Scientist: The target is a bacterial acylphosphatase, with this sequence: MTKRWRIKVRGKVQGVFYRVSTAEKATALGLVGWVKNEPDGSVLLEVEGDDSPLTAFVNWLSEGPPMAVVIGVDQSEIAVLGSEYKFEVRY

The starting design is a three-helix minibinder of 63 residues: SELERRLRRLVRRFIEELYRRKAENGTMTRADFLRALAEAVARVAREDPELAERFRRRVERDI

A model of the two together, with the target as the first chain:
Amino acid sequence: MTKRWRIKVRGKVQGVFYRVSTAEKATALGLVGWVKNEPDGSVLLEVEGDDSPLTAFVNWLSEGPPMAVVIGVDQSEIAVLGSEYKFEVRY
Amino acid sequence: SELERRLRRLVRRFIEELYRRKAENGTMTRADFLRALAEAVARVAREDPELAERFRRRVERDI
Repeated sequence: MTKRWRIKVRGKVQGVFYRVSTAEKATALGLVGWVKNEPDGSVLLEVEGDDSPLTAFVNWLSEGPPMAVVIGVDQSEIAVLGSEYKFEVRY
Repeated sequence: SELERRLRRLVRRFIEELYRRKAENGTMTRADFLRALAEAVARVAREDPELAERFRRRVERDI
């Protein structure tokens, strides 16, 4: 079952390789979408794929790379796009 | 490009090294990070000083 999530990650999540680590994890799980830094210090992403890989991916978001300190992960389901073929970092 | 692939690989290996050091030491401070980065850059520079400088800049971009 394919789903798409819009996710905001709060905490010490910029300047710690969060975006590139997120893209590596999503790619390893076969997920597509994008991740970017937000002006308020959070990381925003949209991720699309099957339920099981999506659950594993969201669980990882709470840990993040070694220097990250994740305080919160806010997610909501949004409409599937079905048109992406990779997960990429947006700058 | 080939350079882009090499740089992505170097950053990935560096992040893997950070995971290993955090697992071993229980923590990863800014000083720990800077020490690991200096060592990684030095290793690359022994073979290719120009690549080492590009790697340092890529770390600064990706962090």

Where do they meet?

Colleague: Around target Phe17, which binder Phe14, Ile15, Leu18, Phe33 and Val59 surround. Binder Tyr19, Lys22 and Met28 lie along the target's Gly64 to Met67 stretch, while the binder's C-terminal end meets target Gly15 to Phe17, Val20 and Tyr91. Every structure here, and every gain, loss or lack of change, is computed rather than measured.

Scientist: With that design as the template, what does p.Asp62Met + p.Ile63Phe do at the C-terminus?

Colleague: Predicted affinity falls sharply. In the template, binder Asp62 hydrogen-bonds to target Tyr91, and binder Ile63 makes backbone hydrogen bonds with target Gly15 to Phe17. The variant cannot be placed reliably, so lost polarity and added bulk are only possible causes.

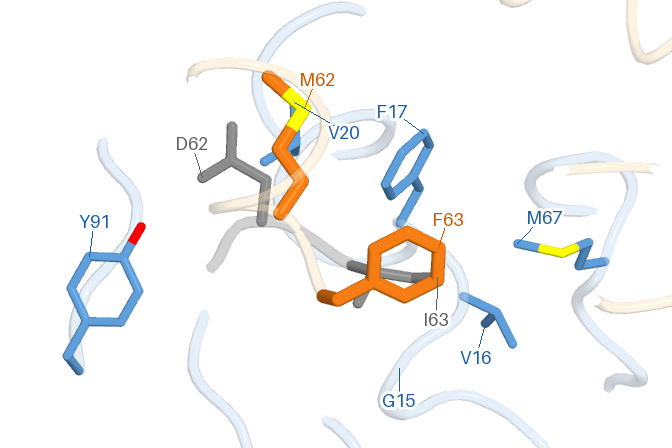
The mutations p.Asp62Met + p.Ile63Phe, with old side chains gray, new ones orange, and target residues including Phe17 and Tyr91 blue. Dashes in these pictures mark polar contacts in a single prediction; the description keeps to bonds found in a majority of the models.

Scientist: What about p.Lys22Phe + p.Arg61Ile, in helices 1 and 3?

Colleague: That is expected to be a much weaker binder. Binder Lys22 hydrogen-bonds to the backbone of target Pro66, and binder Arg61 to target Tyr91. Neither new side chain can form such bonds, which may matter, though the variant's position is uncertain.

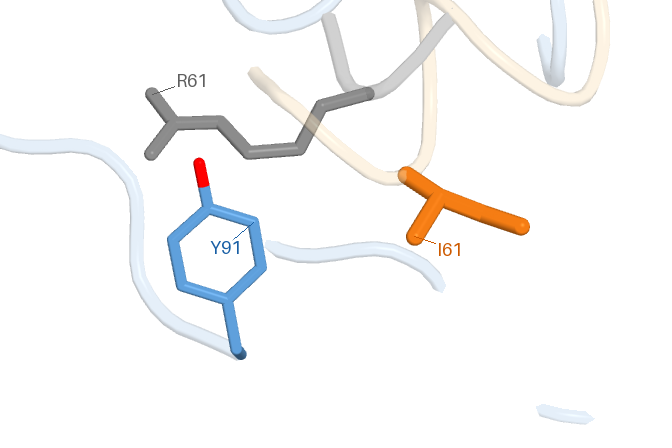
The mutation p.Arg61Ile beside target Tyr91.

Scientist: And p.Tyr19Val + p.Asp62Phe, in the same helices?

Colleague: Predicted affinity is far lower, with no dependable model of the complex. Binder Tyr19 rests against target Pro65 and Pro66 and hydrogen-bonds to the Gly64 backbone. Valine lacks that reach, and phenylalanine cannot copy aspartate's bond to target Tyr91. Their effects cannot be separated here.

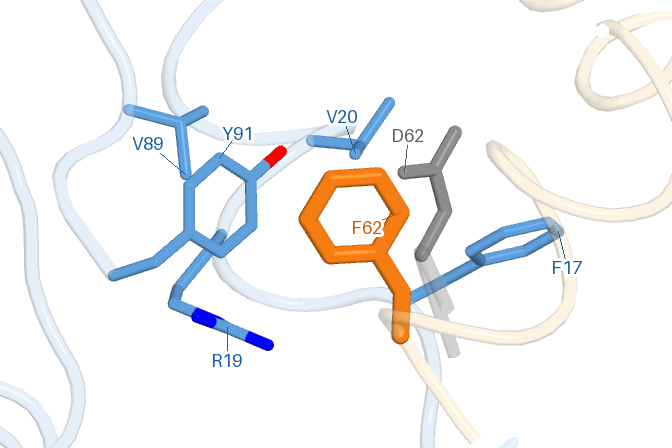
The mutation p.Asp62Phe among target Phe17, Arg19, Val20 and Tyr91.

Scientist: How does p.Ile15Tyr + p.Lys22Glu fare, both in helix 1?

Colleague: It is predicted to be strongly deleterious. Tyrosine may be too large where binder Ile15 meets target Phe17, and glutamate cannot donate lysine's hydrogen bond to target Pro66. Both are inferences, since no trustworthy arrangement emerges.

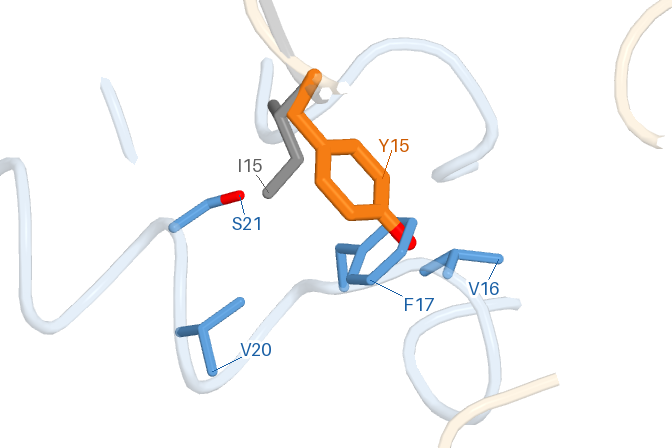
The mutation p.Ile15Tyr, overlaid on the template's pose near target Phe17, Val20 and Ser21.

Scientist: What comes of p.Leu18Arg + p.Ile63Arg, in helix 1 and the tail?

Colleague: The pair is expected to hurt badly. Both original side chains touch target Phe17, and binder Leu18 also touches target Pro66. Burying charges against such nonpolar surfaces is usually costly, which could be why the variant finds no convincing fit.

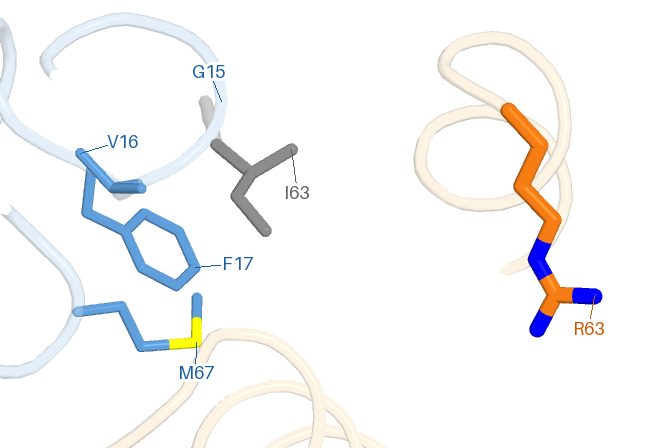
The mutation p.Ile63Arg, overlaid on the template's pose by target Gly15 to Phe17 and Met67.

Scientist: And a round with p.Leu18Val + p.Asp62Phe?

Colleague: Predicted affinity falls steeply, and the binding geometry is unresolved. Valine is shorter than leucine and less suited to a helix, so it may cover target Phe17 and Pro66 poorly. Binder Asp62 also loses its carboxylate again, so either mutation could be responsible.

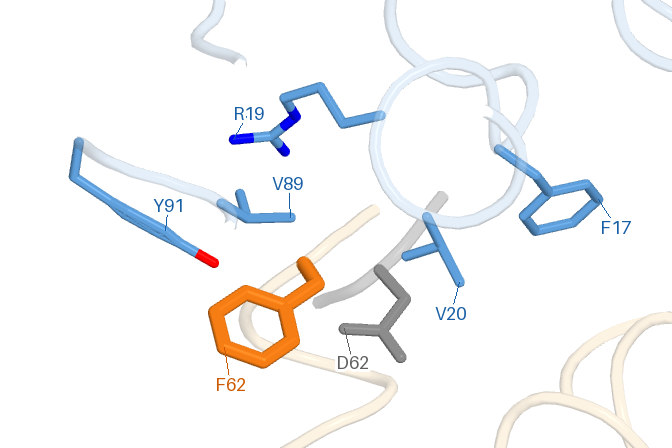
The mutation p.Asp62Phe with target Phe17, Arg19, Val20, Val89 and Tyr91.

Scientist: What about p.Met28Phe + p.Arg58Leu, in the first connecting loop and helix 3?

Colleague: Predicted affinity rises greatly, and this becomes the template. Binder Met28 touches only target Met67, whereas Phe28 also covers Pro66; aromatic rings often sit well against proline. Binder Leu58 reaches target Val20, where arginine has no lasting contact. Either could drive the gain.

Elsewhere, binder Arg8 now meets target Thr27, and binder Val11 meets target Val20 and Glu24. Binder Asp62 gives up its bond to target Tyr91, and binder Ile63 leaves target Gly15.

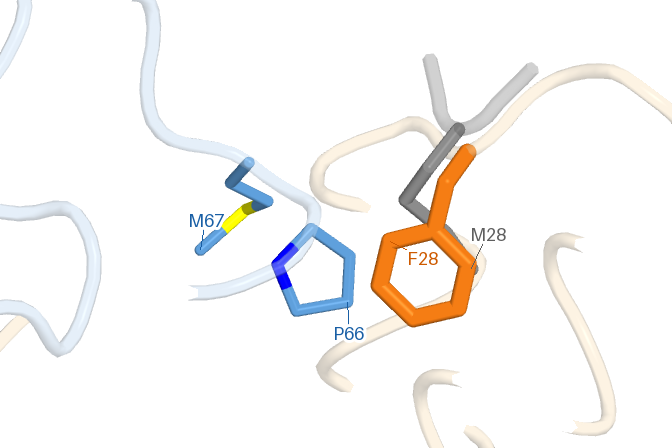
The mutation p.Met28Phe beside target Pro66 and Met67.

Scientist: On that template, what does p.Arg8Ile + p.Leu58Met do?

Colleague: It is expected to give a far weaker binder. The contacts of binder Arg8 with target Thr27 and binder Leu58 with target Val20 both disappear. Isoleucine may be too short, and flexible methionine may settle less well than leucine.

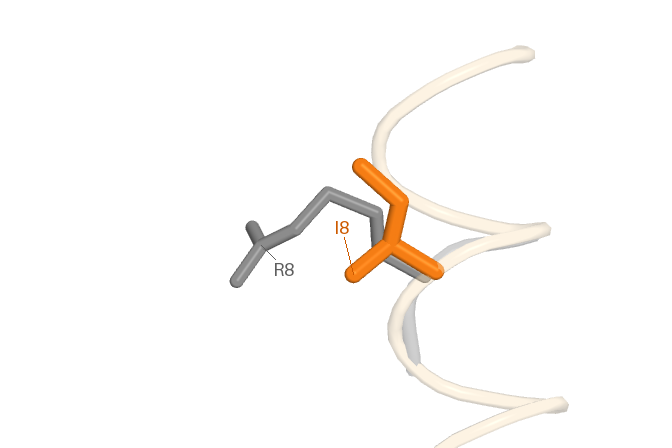
The mutation p.Arg8Ile, with the template overlaid on the new pose and no target residue near enough to show.

Scientist: And p.Arg8Tyr alone, early in helix 1?

Colleague: Predicted affinity is much lower, so this position matters by itself. A rigid ring may not fit where flexible, positive arginine lies against target Thr27, but the modelled complex is too uncertain to confirm that.

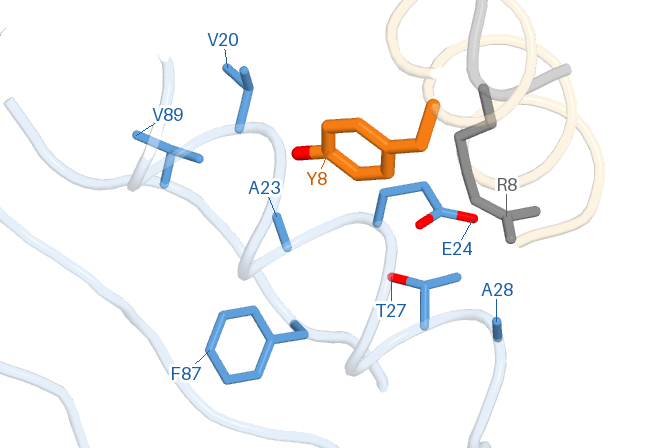
The mutation p.Arg8Tyr near target Glu24, Thr27 and Ala28.

Scientist: How about p.Val11Phe + p.Leu34Arg, in helices 1 and 2?

Colleague: That is predicted to be highly deleterious. Binder Phe11 keeps valine's partners, target Val20 and Glu24, and binder position 34 has no stable contact either way. However, binder Arg12 loses target Glu24, and binder Asp62 loses a hydrogen bond to the backbone of target Tyr18. The ring might shift the binder, or arginine might disturb its fold.

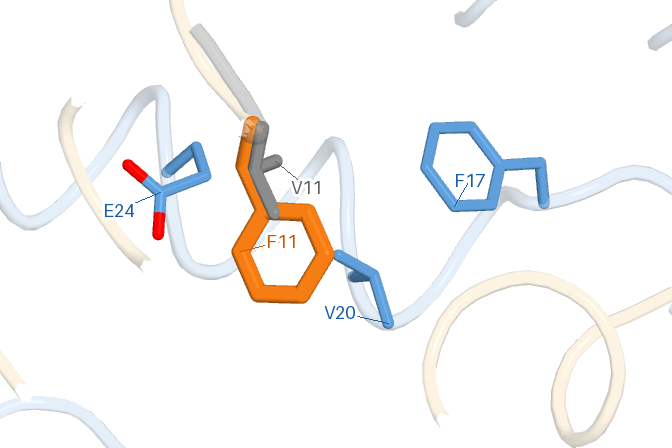
The mutation p.Val11Phe with target Phe17, Val20 and Glu24.

Scientist: What does p.Ile15Leu do, midway along helix 1?

Colleague: It is expected to help, and it joins the template. Leucine keeps isoleucine's contacts with target Phe17 and Ser21 but drops Glu24, while binder Tyr19 gains a hydrogen bond to target Trp60. Moving the side-chain branch away from the backbone may let the helix sit more comfortably.

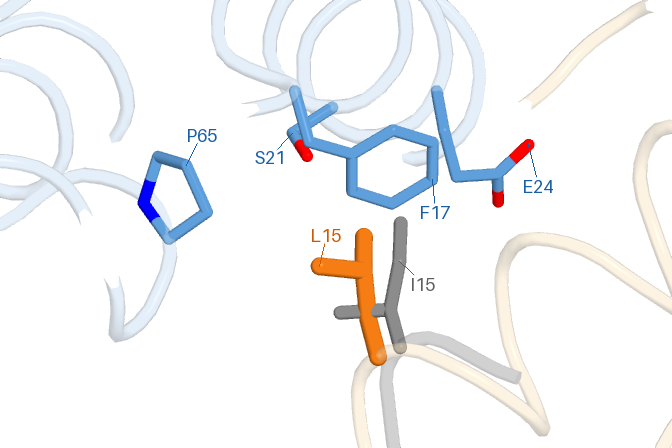
The mutation p.Ile15Leu among target Phe17, Ser21, Glu24 and Pro65.

Scientist: And p.Tyr19Asp, one turn along?

Colleague: It is predicted to be roughly neutral, so the template stays. Binder Tyr19 hydrogen-bonds to target Trp60 and Gly64 and lies against Pro65 and Pro66, whereas aspartate only grazes Pro66. The contacts do not explain why losing so much costs so little.

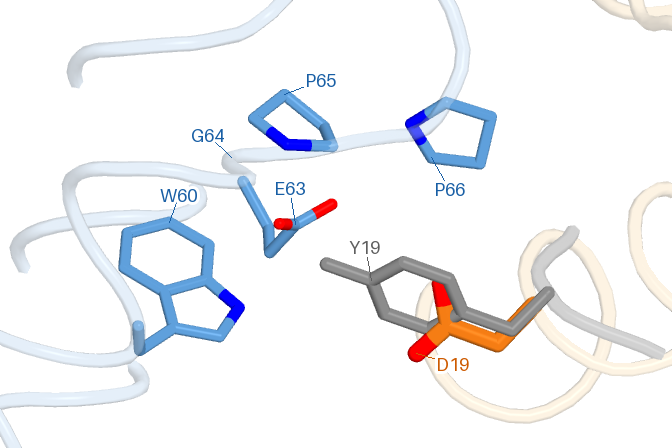
The mutation p.Tyr19Asp near target Trp60, Gly64, Pro65 and Pro66.

Scientist: What about p.Leu15Met + p.Tyr19Asp?

Colleague: Predicted affinity is higher, and both mutations enter the template. Binder Met15 keeps target Phe17 and Ser21 and adds Glu24, which also gains a salt bridge from binder Arg8. Binder Asp19 again just brushes target Pro66. Since aspartate alone is about neutral, methionine appears responsible, at least in this pairing. Binder Ile15 also reaches target Glu24, so methionine's flexibility may count for more than that contact.

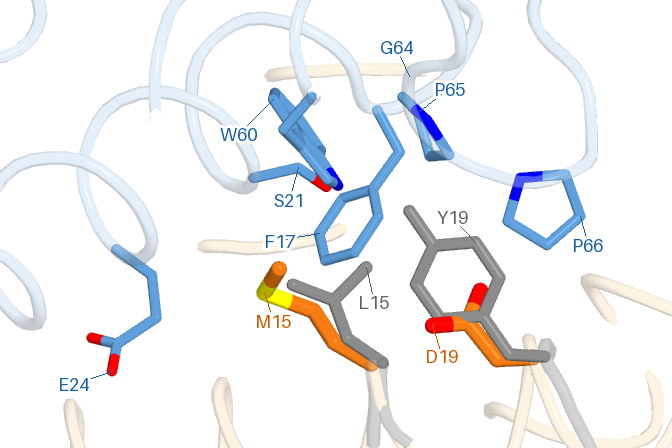
The mutations p.Leu15Met + p.Tyr19Asp with target Phe17, Ser21, Glu24, Trp60 and Pro66.

Scientist: How does a round with p.Arg8Gly + p.Val11Tyr turn out?

Colleague: Predicted affinity falls a long way, and the binder has no credible placement. Glycine removes the side chain that pairs with target Glu24 and tends to loosen helices. Tyrosine may also crowd target Val20 and Glu24, where compact valine fits.

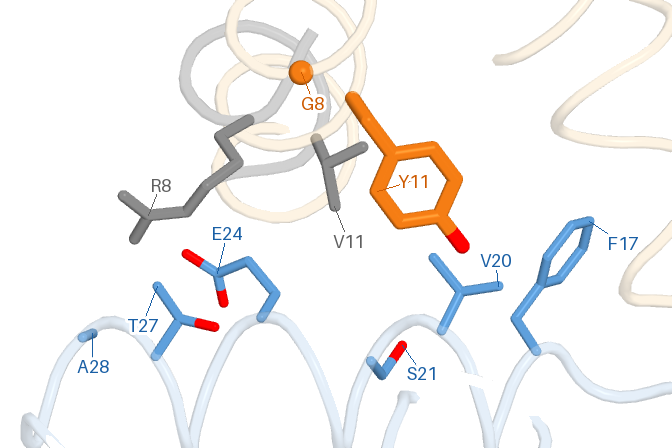
The mutations p.Arg8Gly + p.Val11Tyr near target Val20, Glu24 and Thr27.

Scientist: And p.Phe33Leu + p.Val59Met, in helices 2 and 3?

Colleague: They are expected to hurt greatly. Binder Leu33 still touches target Phe17 and Met67, binder Met59 keeps target Phe17 and adds Val20, and the backbone of binder Arg61 gains a hydrogen bond to target Arg19. Yet binder Arg8 loses its salt bridge, binder Met15 leaves target Glu24, and binder Arg30 leaves target Met67. Repacking the centre may pull the edges out of position.

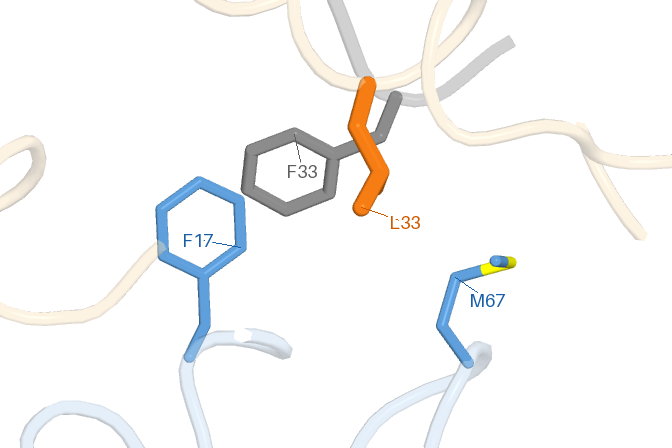
The mutation p.Phe33Leu beside target Phe17 and Met67.

Scientist: What happens with p.Arg8Asn + p.Arg61Val?

Colleague: That is expected to be a much weaker binder, and its orientation is unclear. Short, neutral asparagine cannot keep the salt bridge to target Glu24, and valine may fall short of target Tyr91, which binder Arg61 leans against.

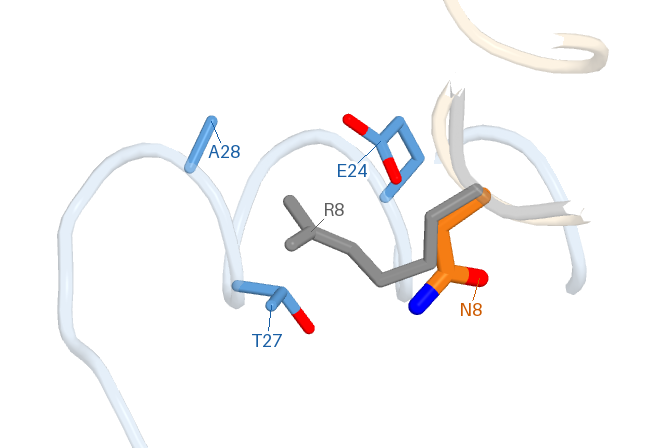
The mutation p.Arg8Asn, overlaid on the template's pose by target Glu24, Thr27 and Ala28.

Scientist: And p.Asp62Pro, in helix 3?

Colleague: Predicted affinity is far lower. In this template, binder Asp62 hydrogen-bonds to the backbone of target Tyr18, Arg19 and Val20, forms a salt bridge with that arginine, and pairs its own backbone with target Phe17. Proline has neither a carboxylate nor a backbone NH, which plausibly explains the loss. It only skims target Arg19, and binder Ile63 slips off target Phe17.

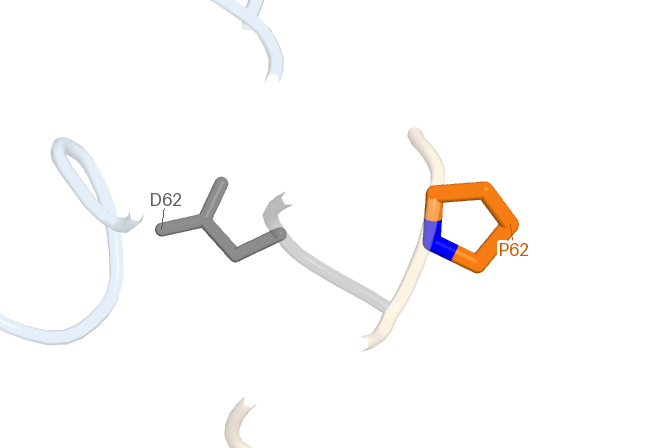
The mutation p.Asp62Pro, with the template overlaid on the new pose and no target residue near enough to show.

Scientist: Which design comes out best overall?

Colleague: The one carrying p.Ile15Met + p.Tyr19Asp + p.Met28Phe + p.Arg58Leu. Its predicted affinity is far higher than the starting design's, and its interface is modelled with confidence.

Its sequence is: SELERRLRRLVRRFMEELDRRKAENGTFTRADFLRALAEAVARVAREDPELAERFRRLVERDI

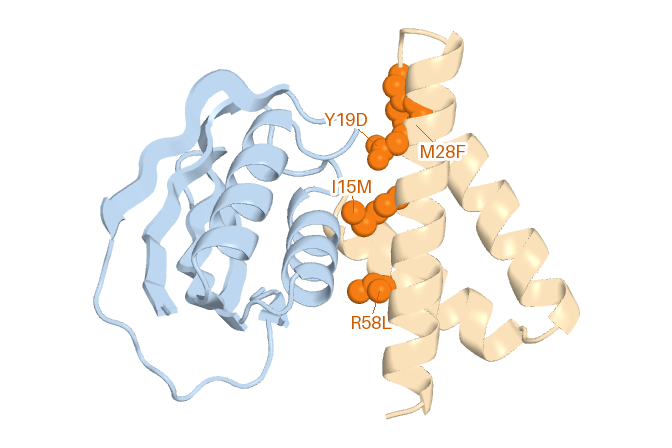
The final complex, with the target pale blue, the binder pale orange, and side chains that differ from the start as orange spheres.

Scientist: So what does this target want from a binder?

Colleague: The predictions favor a nonpolar enclosure for target Phe17, built from binder Phe14, Met15, Leu18, Phe33, Val59 and Ile63. They favor extending it with an aromatic ring at binder position 28, over target Pro66 and Met67, together with leucine at 58, against target Val20. Charged binder residues anchor the edges: Arg8 pairs with target Glu24, and Asp62 with target Arg19 and the neighbouring backbone. Binder position 19 accepts either tyrosine or aspartate.

They argue against replacing binder Arg8 or Asp62. They also disfavor charges around target Phe17 and aromatic bulk at binder positions 11 and 15, though that evidence comes only from paired mutations.